Client: What chemical problem does this site pose for a binder?

Consultant: The target, a pyridoxamine 5'-phosphate oxidase family protein from Desulfovermiculus, mixes oily side chains with charged and polar groups. A binder has to cover the former without burying the latter unpartnered. Every structure here is a model, so each effect on binding is a prediction, not a measurement.

Client: Here is the target: MQIQDLPLEPRKREPSGEQEKAFLDRIRSFLGEQRTLILATCQDSVPTCNLMSFAPVPDGFSLVLVTPENSRKSKTLHRNGNVSLLVMDKAALAQDLKNGTAVTLNGRARAVVDQERLDLAEVFIRRNPDLEAFARHDQSTLFRIDIHHLVAVTNFQELTELTIQS

And the starting minibinder: DIDDELEKVIQVLEQIASEGSPNADFYADVLLEAIEKLADVDDEDSKEDIIGSLLILIFFYLTND

In silico complex, binder last:
């Protein structure tokens, strides 16, 4: 492990205006390169984590997830839509933390139905074509997660934190 | 190494299919469809992505979550 090569203090960046827009676009691009994330949910102050496939939603700053409707995840999200998401690139997962990116996203989940479900299923399937049956299954629930806060660490030492306003 | 992972996934699918419950039938359906997509791809990165998706679905089944 190369912890001793890391700076003692992370470089915190607080972008504004045009820098914020450019950074959000960079994060959207990063999310479009990833296929999985870790979802943290919470019920009665008890957190649970699950590995999930996902897709970024083109409009706004949102993601779509699919889970079985009778799962504990689905029941938890219906009761408490507050979530945290961890997204890491494959390089960081495999071996190279110095060149990796990690992003924590905080957001609000809601189940989607009717036309919105159909539209977001296509978004999910475009990114995850192998999971088409899962996404279209009448026993699956799709959740849209609208992101309101993120913390990103790039190059292991550059930290950026943003609150995303509607 | 992909063949070894696929063999393990098929073994789990057979166990799921033998259970006969509505939850097991759900997972058997979606796992089978995802496995069939492997026949449509030739490159190793796409095969690894599909296997990753299969493992995620298996985690949902095994954790009863």
């Amino acid at each position: 492990m190369q912890i001793q090569d890391l700076p003692l203090e992370p470089r915190k960046r607080e972008p504004s205006g045009e820098q914020e827009k450019a950074f959000l676009d960079r994060i959207r691009s990063f999310l479009g390169e990833q296929r999985t994330l870790i979802l943290a949910t919470c019920q009665d102050s008890v957190p649970t984590c699950n590995l999930m496939s996902f897709a970024p939603v083109p409009d706004g700053f949102s993601l779509v997830l699919v889970t079985p409707e009778n799962s504990r995840k689905s029941k938890t999200l219906h009761r408490n839509g507050n979530v945290s998401l961890l997204v890491m690139d494959k390089a960081a997962l495999a071996q190279d933390l110095k060149n990796g990116t990690a992003v924590t996203l905080n957001g609000r989940a809601r189940a989607v139905v009717d036309q919105e479900r159909l539209d977001l299923a296509e978004v999910f399937i475009r990114r995850n074509p192998d999971l088409e049956a899962f996404a279209r299954h009448d026993q699956s629930t799709l959740f849209r997660i609208d992101i309101h806060h993120l913390v990103a660490v790039t190059n292991f030492q550059e930290l950026t934190e943003l609150t995303i306003q509607s | 190494d992909i063949d070894d992972e696929l063999e393990k996934v098929i073994q789990v699918l057979e166990q799921i299919a033998s259970e006969g419950s509505p939850n097991a039938d759900f997972y058997a359906d979606v796992l089978l469809e995802a496995i069939e997509k492997l026949a449509d791809v030739d490159d190793e990165d796409s095969k690894e992505d599909i296997i990753g998706s299969l493992l995620i679905l298996i985690f949902f089944y095994l954790t009863n979550d």

Consultant: Its second and third helices face the target. We compare each candidate with the template, meaning the best design so far.

Client: What happens with the binder mutations D49→S, I50→L and S53→G in helix 3?

Consultant: The candidate scores above the start and becomes the template. It gives up D49's salt bridges to target R35 and K90, S53's hydrogen bonds to target R35 and D130, and I50's contact with D130. The binder shifts, and its D29 gains a hydrogen bond to target H137. Smaller side chains may permit a better seating, but no single mutation can be credited.

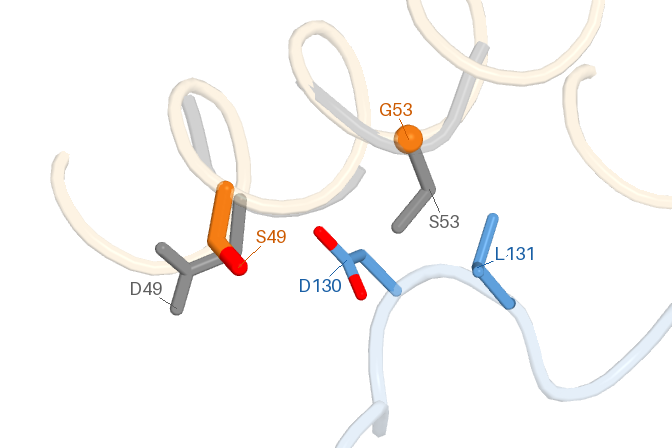
S53→G and D49→S near target D130 and L131, with the old binder overlaid on the new pose, old side chains gray, new ones orange and target residues blue. Only one of the repeated predictions is pictured each time, with dashes for its possible hydrogen bonds; some don't hold up in repeat predictions, and the text doesn't count them.

Client: Suppose that glycine becomes lysine, G53→K?

Consultant: That scores far below the template, with no reliable binding pose. Glycine only grazes target D130 and L131. Lysine could in principle pair with the aspartate, but there is probably too little room.

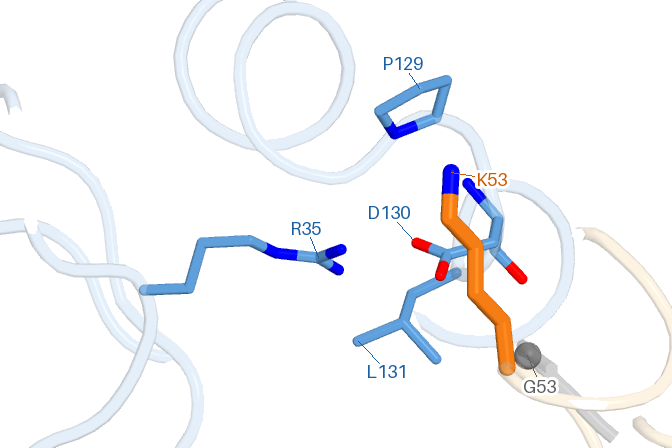
G53→K laid onto the template's pose, with target R35, P129, D130 and L131.

Client: And N64→L, at the end of helix 3?

Consultant: It scores below the template, and its placement is uncertain. The asparagine hydrogen-bonds to target N50 and the backbone of target L51. Leucine's side chain can do neither, which likely explains the drop.

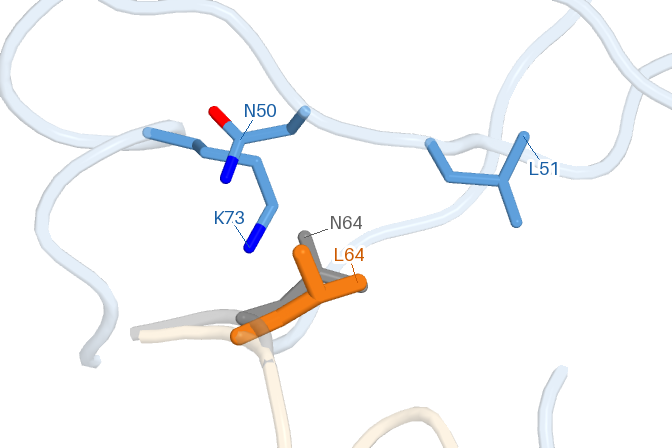
N64→L beside target N50, L51 and K73.

Client: How do N23→I, K37→R and T63→Q fare together?

Consultant: They score above the template and are kept. In helix 2, I23 rests against target N70 and S71, where asparagine had no lasting contact. R37 retains lysine's salt bridge to target E132 and also touches A133, though it nears the positive R136. Q63 reaches further than threonine and hydrogen-bonds to the target's L51 backbone. These gains plausibly outweigh binder N64's lost bond to target N50.

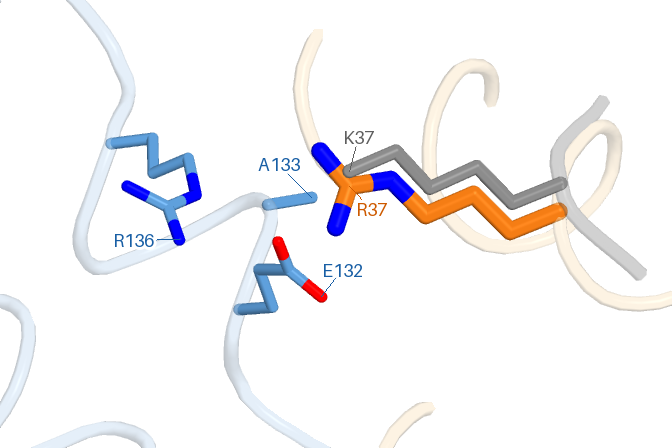
K37→R with target E132, A133 and R136.

Client: What about L57→W?

Consultant: This one scores far below the template and finds no dependable pose. The leucine in helix 3 nestles against target L131 and F134. Tryptophan is hydrophobic too, but presumably too bulky for that space.

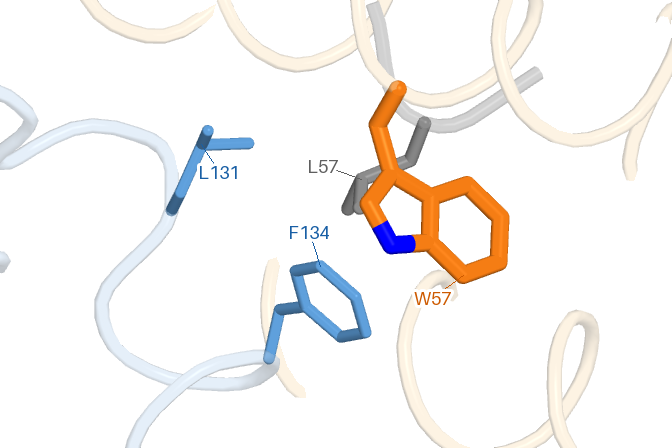
L57→W next to target L131 and F134.

Client: What do D29→K, R37→E and D65→G do?

Consultant: Together they score far below the template, leaving the pose unresolved. D29 hydrogen-bonds to target H137, R37 pairs with E132, and the terminal D65 makes a backbone hydrogen bond with R72. The charge reversals could spoil the first two contacts, and glycine could loosen the last.

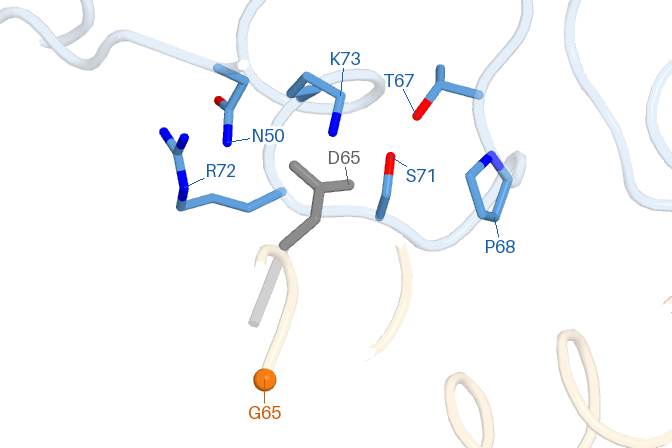
D65→G laid onto the template's pose, with target N50, S71, R72 and K73.

Client: How does V30→M compare?

Consultant: It scores far below the template, with no trustworthy placement. From helix 2, valine contacts target A133, F134 and H137. The space seems suited to a compact side chain, and methionine may push the helix away.

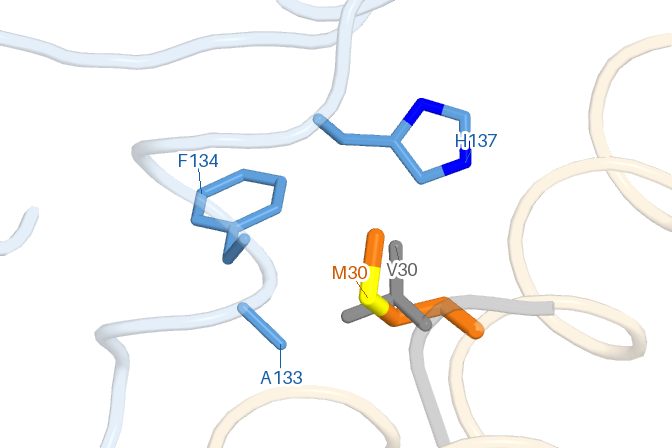
V30→M among target A133, F134 and H137.

Client: And F26→L, L50→F and L57→Y?

Consultant: The trio scores far below the template. L26 keeps phenylalanine's partners, target P68, F134, H137 and Q139. F50 loses leucine's faint touch on D130, while Y57 keeps L131 and F134 and adds a hydrogen bond to the F134 backbone. Binder V30 slips off F134. The contacts don't fully explain so large a fall.

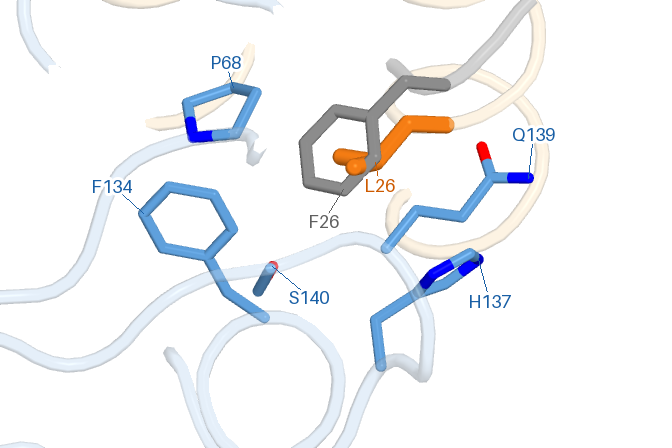
F26→L with target P68, F134, H137, Q139 and S140.

Client: What comes of I23→Q, A34→F and F59→M?

Consultant: A candidate that scores far below the template and has no clear pose. The template's I23 lies against target N70 and S71, F59 against L51, and A34 just brushes A133. A phenyl ring at 34 may crowd the target's helix, though the other mutations could also contribute.

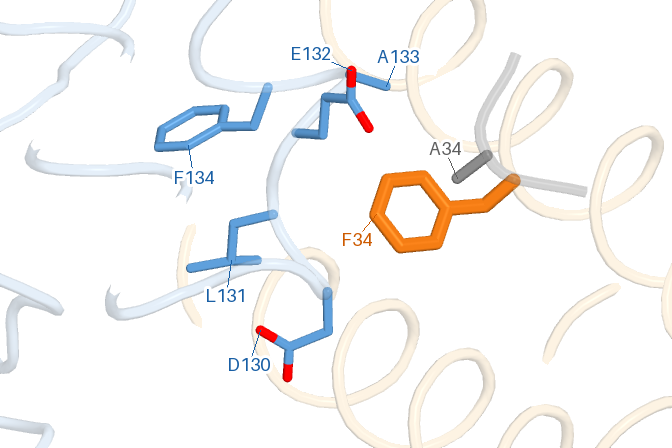
A34→F beside target D130, L131, E132, A133 and F134.

Client: Take I23→Q with V30→L and D65→S instead.

Consultant: That also scores far below the template, its docking uncertain. It alters the contacts with target N70 and S71, the spot beside A133, F134 and H137, and the residue bonded to R72's backbone. Leucine, like methionine, may overfill position 30, but it isn't tested alone.

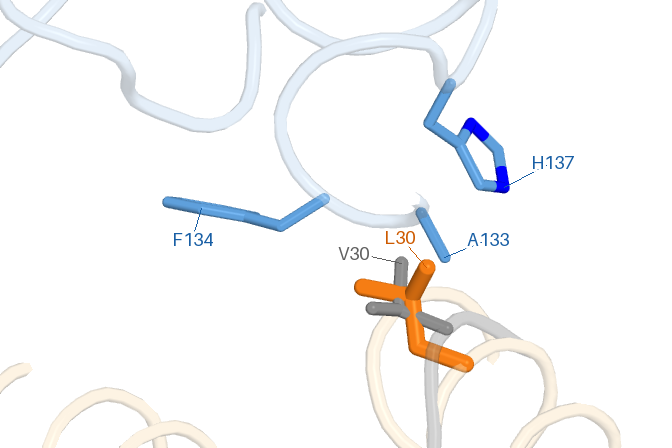
V30→L among target A133, F134 and H137.

Client: What about E33→Q, I56→L and F60→Y?

Consultant: This set scores above the template and replaces it. Like phenylalanine, Y60 lies on target M52 and S53. It trades F134 for L51 and hydrogen-bonds to both the side chain and backbone of target S53. Q33 and L56 touch A133 and L131 more lightly than their predecessors. Binder Y27 now meets F134, and R37 bonds to the P129 backbone, clear of R136. The gain could come from several of these.

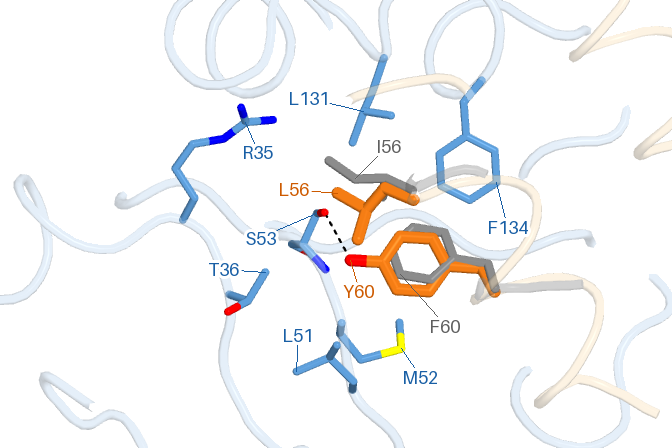
F60→Y and I56→L with target L51, M52, S53, L131 and F134.

Client: And N64→D?

Consultant: Aspartate scores above asparagine and joins the template. By now N64 hydrogen-bonds to target K73, and D64 turns that into a salt bridge with almost the same shape. Given the leucine result, this position appears to favor a polar group, preferably a negative one.

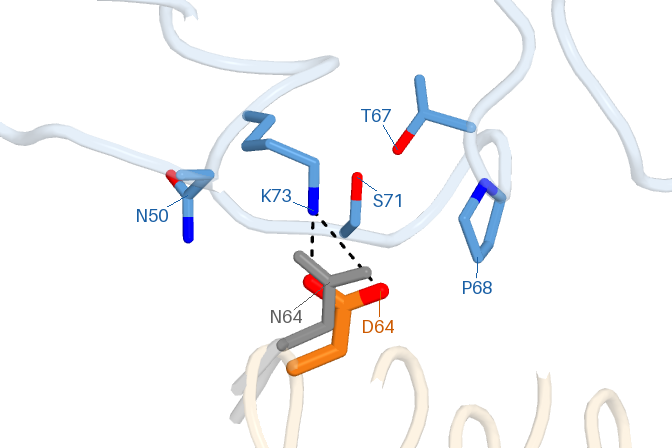
N64→D with target N50, T67, P68, S71 and K73.

Client: How about F26→W, A34→P and Q63→L?

Consultant: They score far below the template, and no convincing pose emerges. Tryptophan may not fit where F26 meets target P68, F134, H137 and Q139. Proline, replacing the alanine near A133, could distort helix 2. Leucine cannot make Q63's hydrogen bond to the target's L51 backbone.

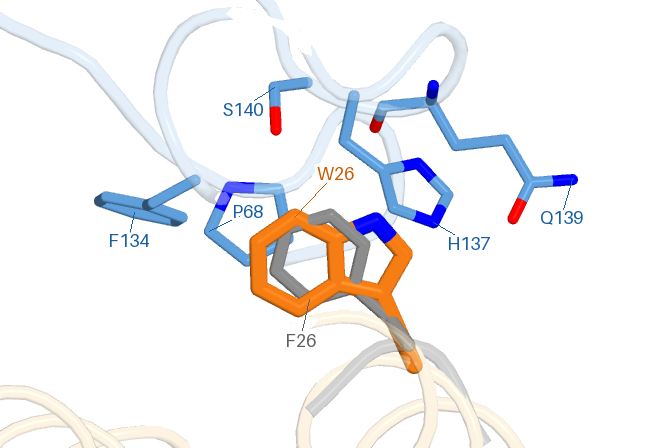
F26→W with target P68, F134, H137, Q139 and S140.

Client: What if Q33→I, L57→W and D64→T come together?

Consultant: The result scores far below the template. I33 leans more firmly on target A133, but T64 loses the K73 salt bridge. In a shifted pose, W57 leaves F134 and spreads over target T36, L51, M52, S53 and L131, while binder I23, L56 and F59 each lose a contact. As before, tryptophan seems hard to accommodate.

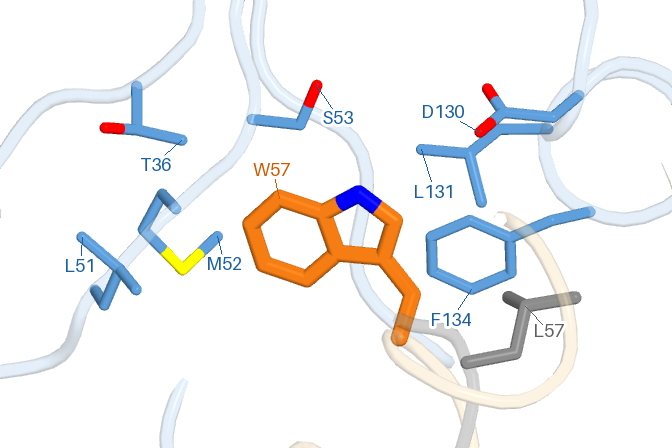
L57→W with target T36, L51, M52, S53, L131 and F134.

Client: What is the outcome for A34→T, I51→M and F59→E?

Consultant: This candidate scores far above the template and takes its place. T34 lightly touches target D130 as well as A133. Binder position 51 has no stable target contact before or after, and E59 only skims target L51, which phenylalanine pressed against. Binder Q33 settles onto A133 and Y60 regains F134, while L56 leaves L131. These modest changes don't explain such a large gain.

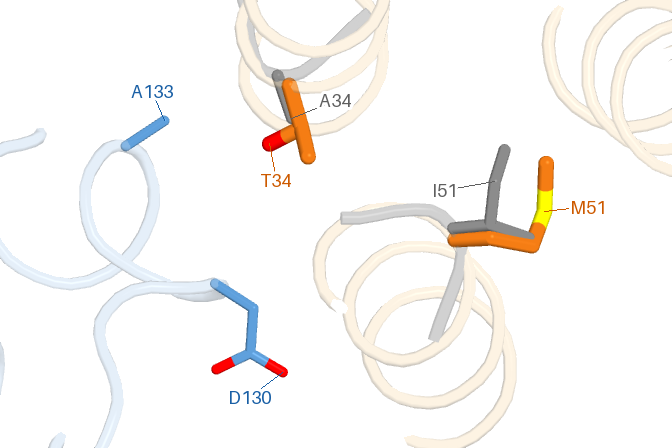
A34→T and I51→M, with target D130 and A133.

Client: And Y60→F?

Consultant: It scores about level with the template, so tyrosine stays. Phenylalanine keeps the contacts with target L51, M52, S53 and F134 but lacks the hydrogen bonds to S53. This suggests that the ring matters and the hydroxyl adds little.

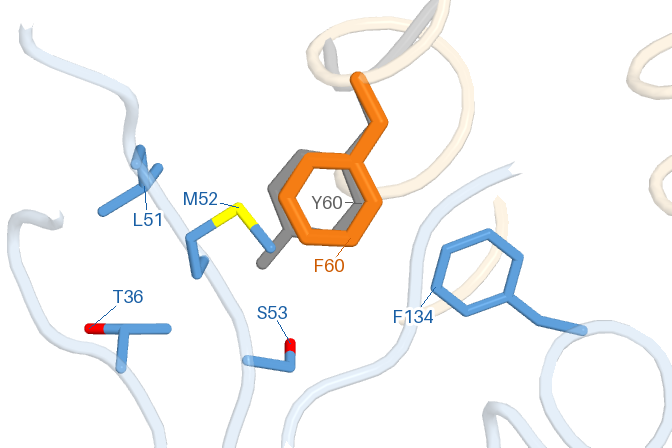
Y60→F with target T36, L51, M52, S53 and F134.

Client: Which design is best overall?

Consultant: The template that took on A34→T, I51→M and F59→E. It scores far above the start, and its interface is predicted with confidence.

Its sequence is: DIDDELEKVIQVLEQIASEGSPIADFYADVLLQTIERLADVDDEDSKESLMGGLLLLIEYYLQDD

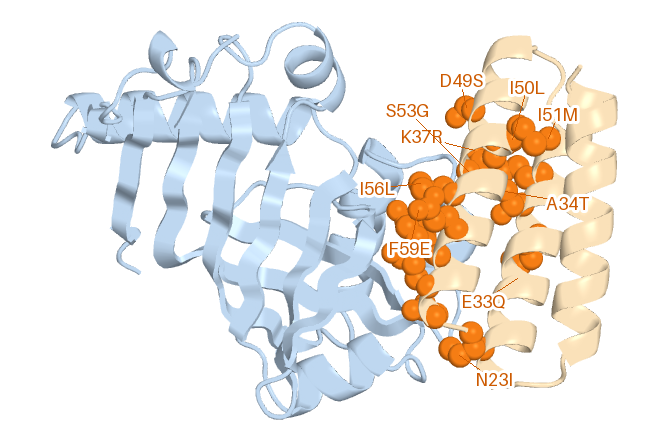
The final complex, with the target pale blue, the binder pale orange and side chains that differ from the start as orange spheres.

Client: So what does this target want from a binder?

Consultant: The predictions favor a closely fitted hydrophobic cluster around target F134, built from binder F26, Y27, V30, L57 and an aromatic ring at 60, either tyrosine or phenylalanine. Position 30 appears to need something compact, 57 something leucine-sized, and 53 very little bulk.

At the rim they favor matched polar partners, with the best evidence for binder D64 against target K73. Binder R37 pairs with E132, D29 with H137, and Q63 with the L51 backbone, while I23 covers P68, N70 and S71, though none of these is tested alone.

They disfavor lysine at 53, methionine at 30, tryptophan at 57 and leucine at 64. Charge reversals at 29 and 37, replacing F26, and phenylalanine or proline at 34 also look risky, but that evidence comes only from combined mutations.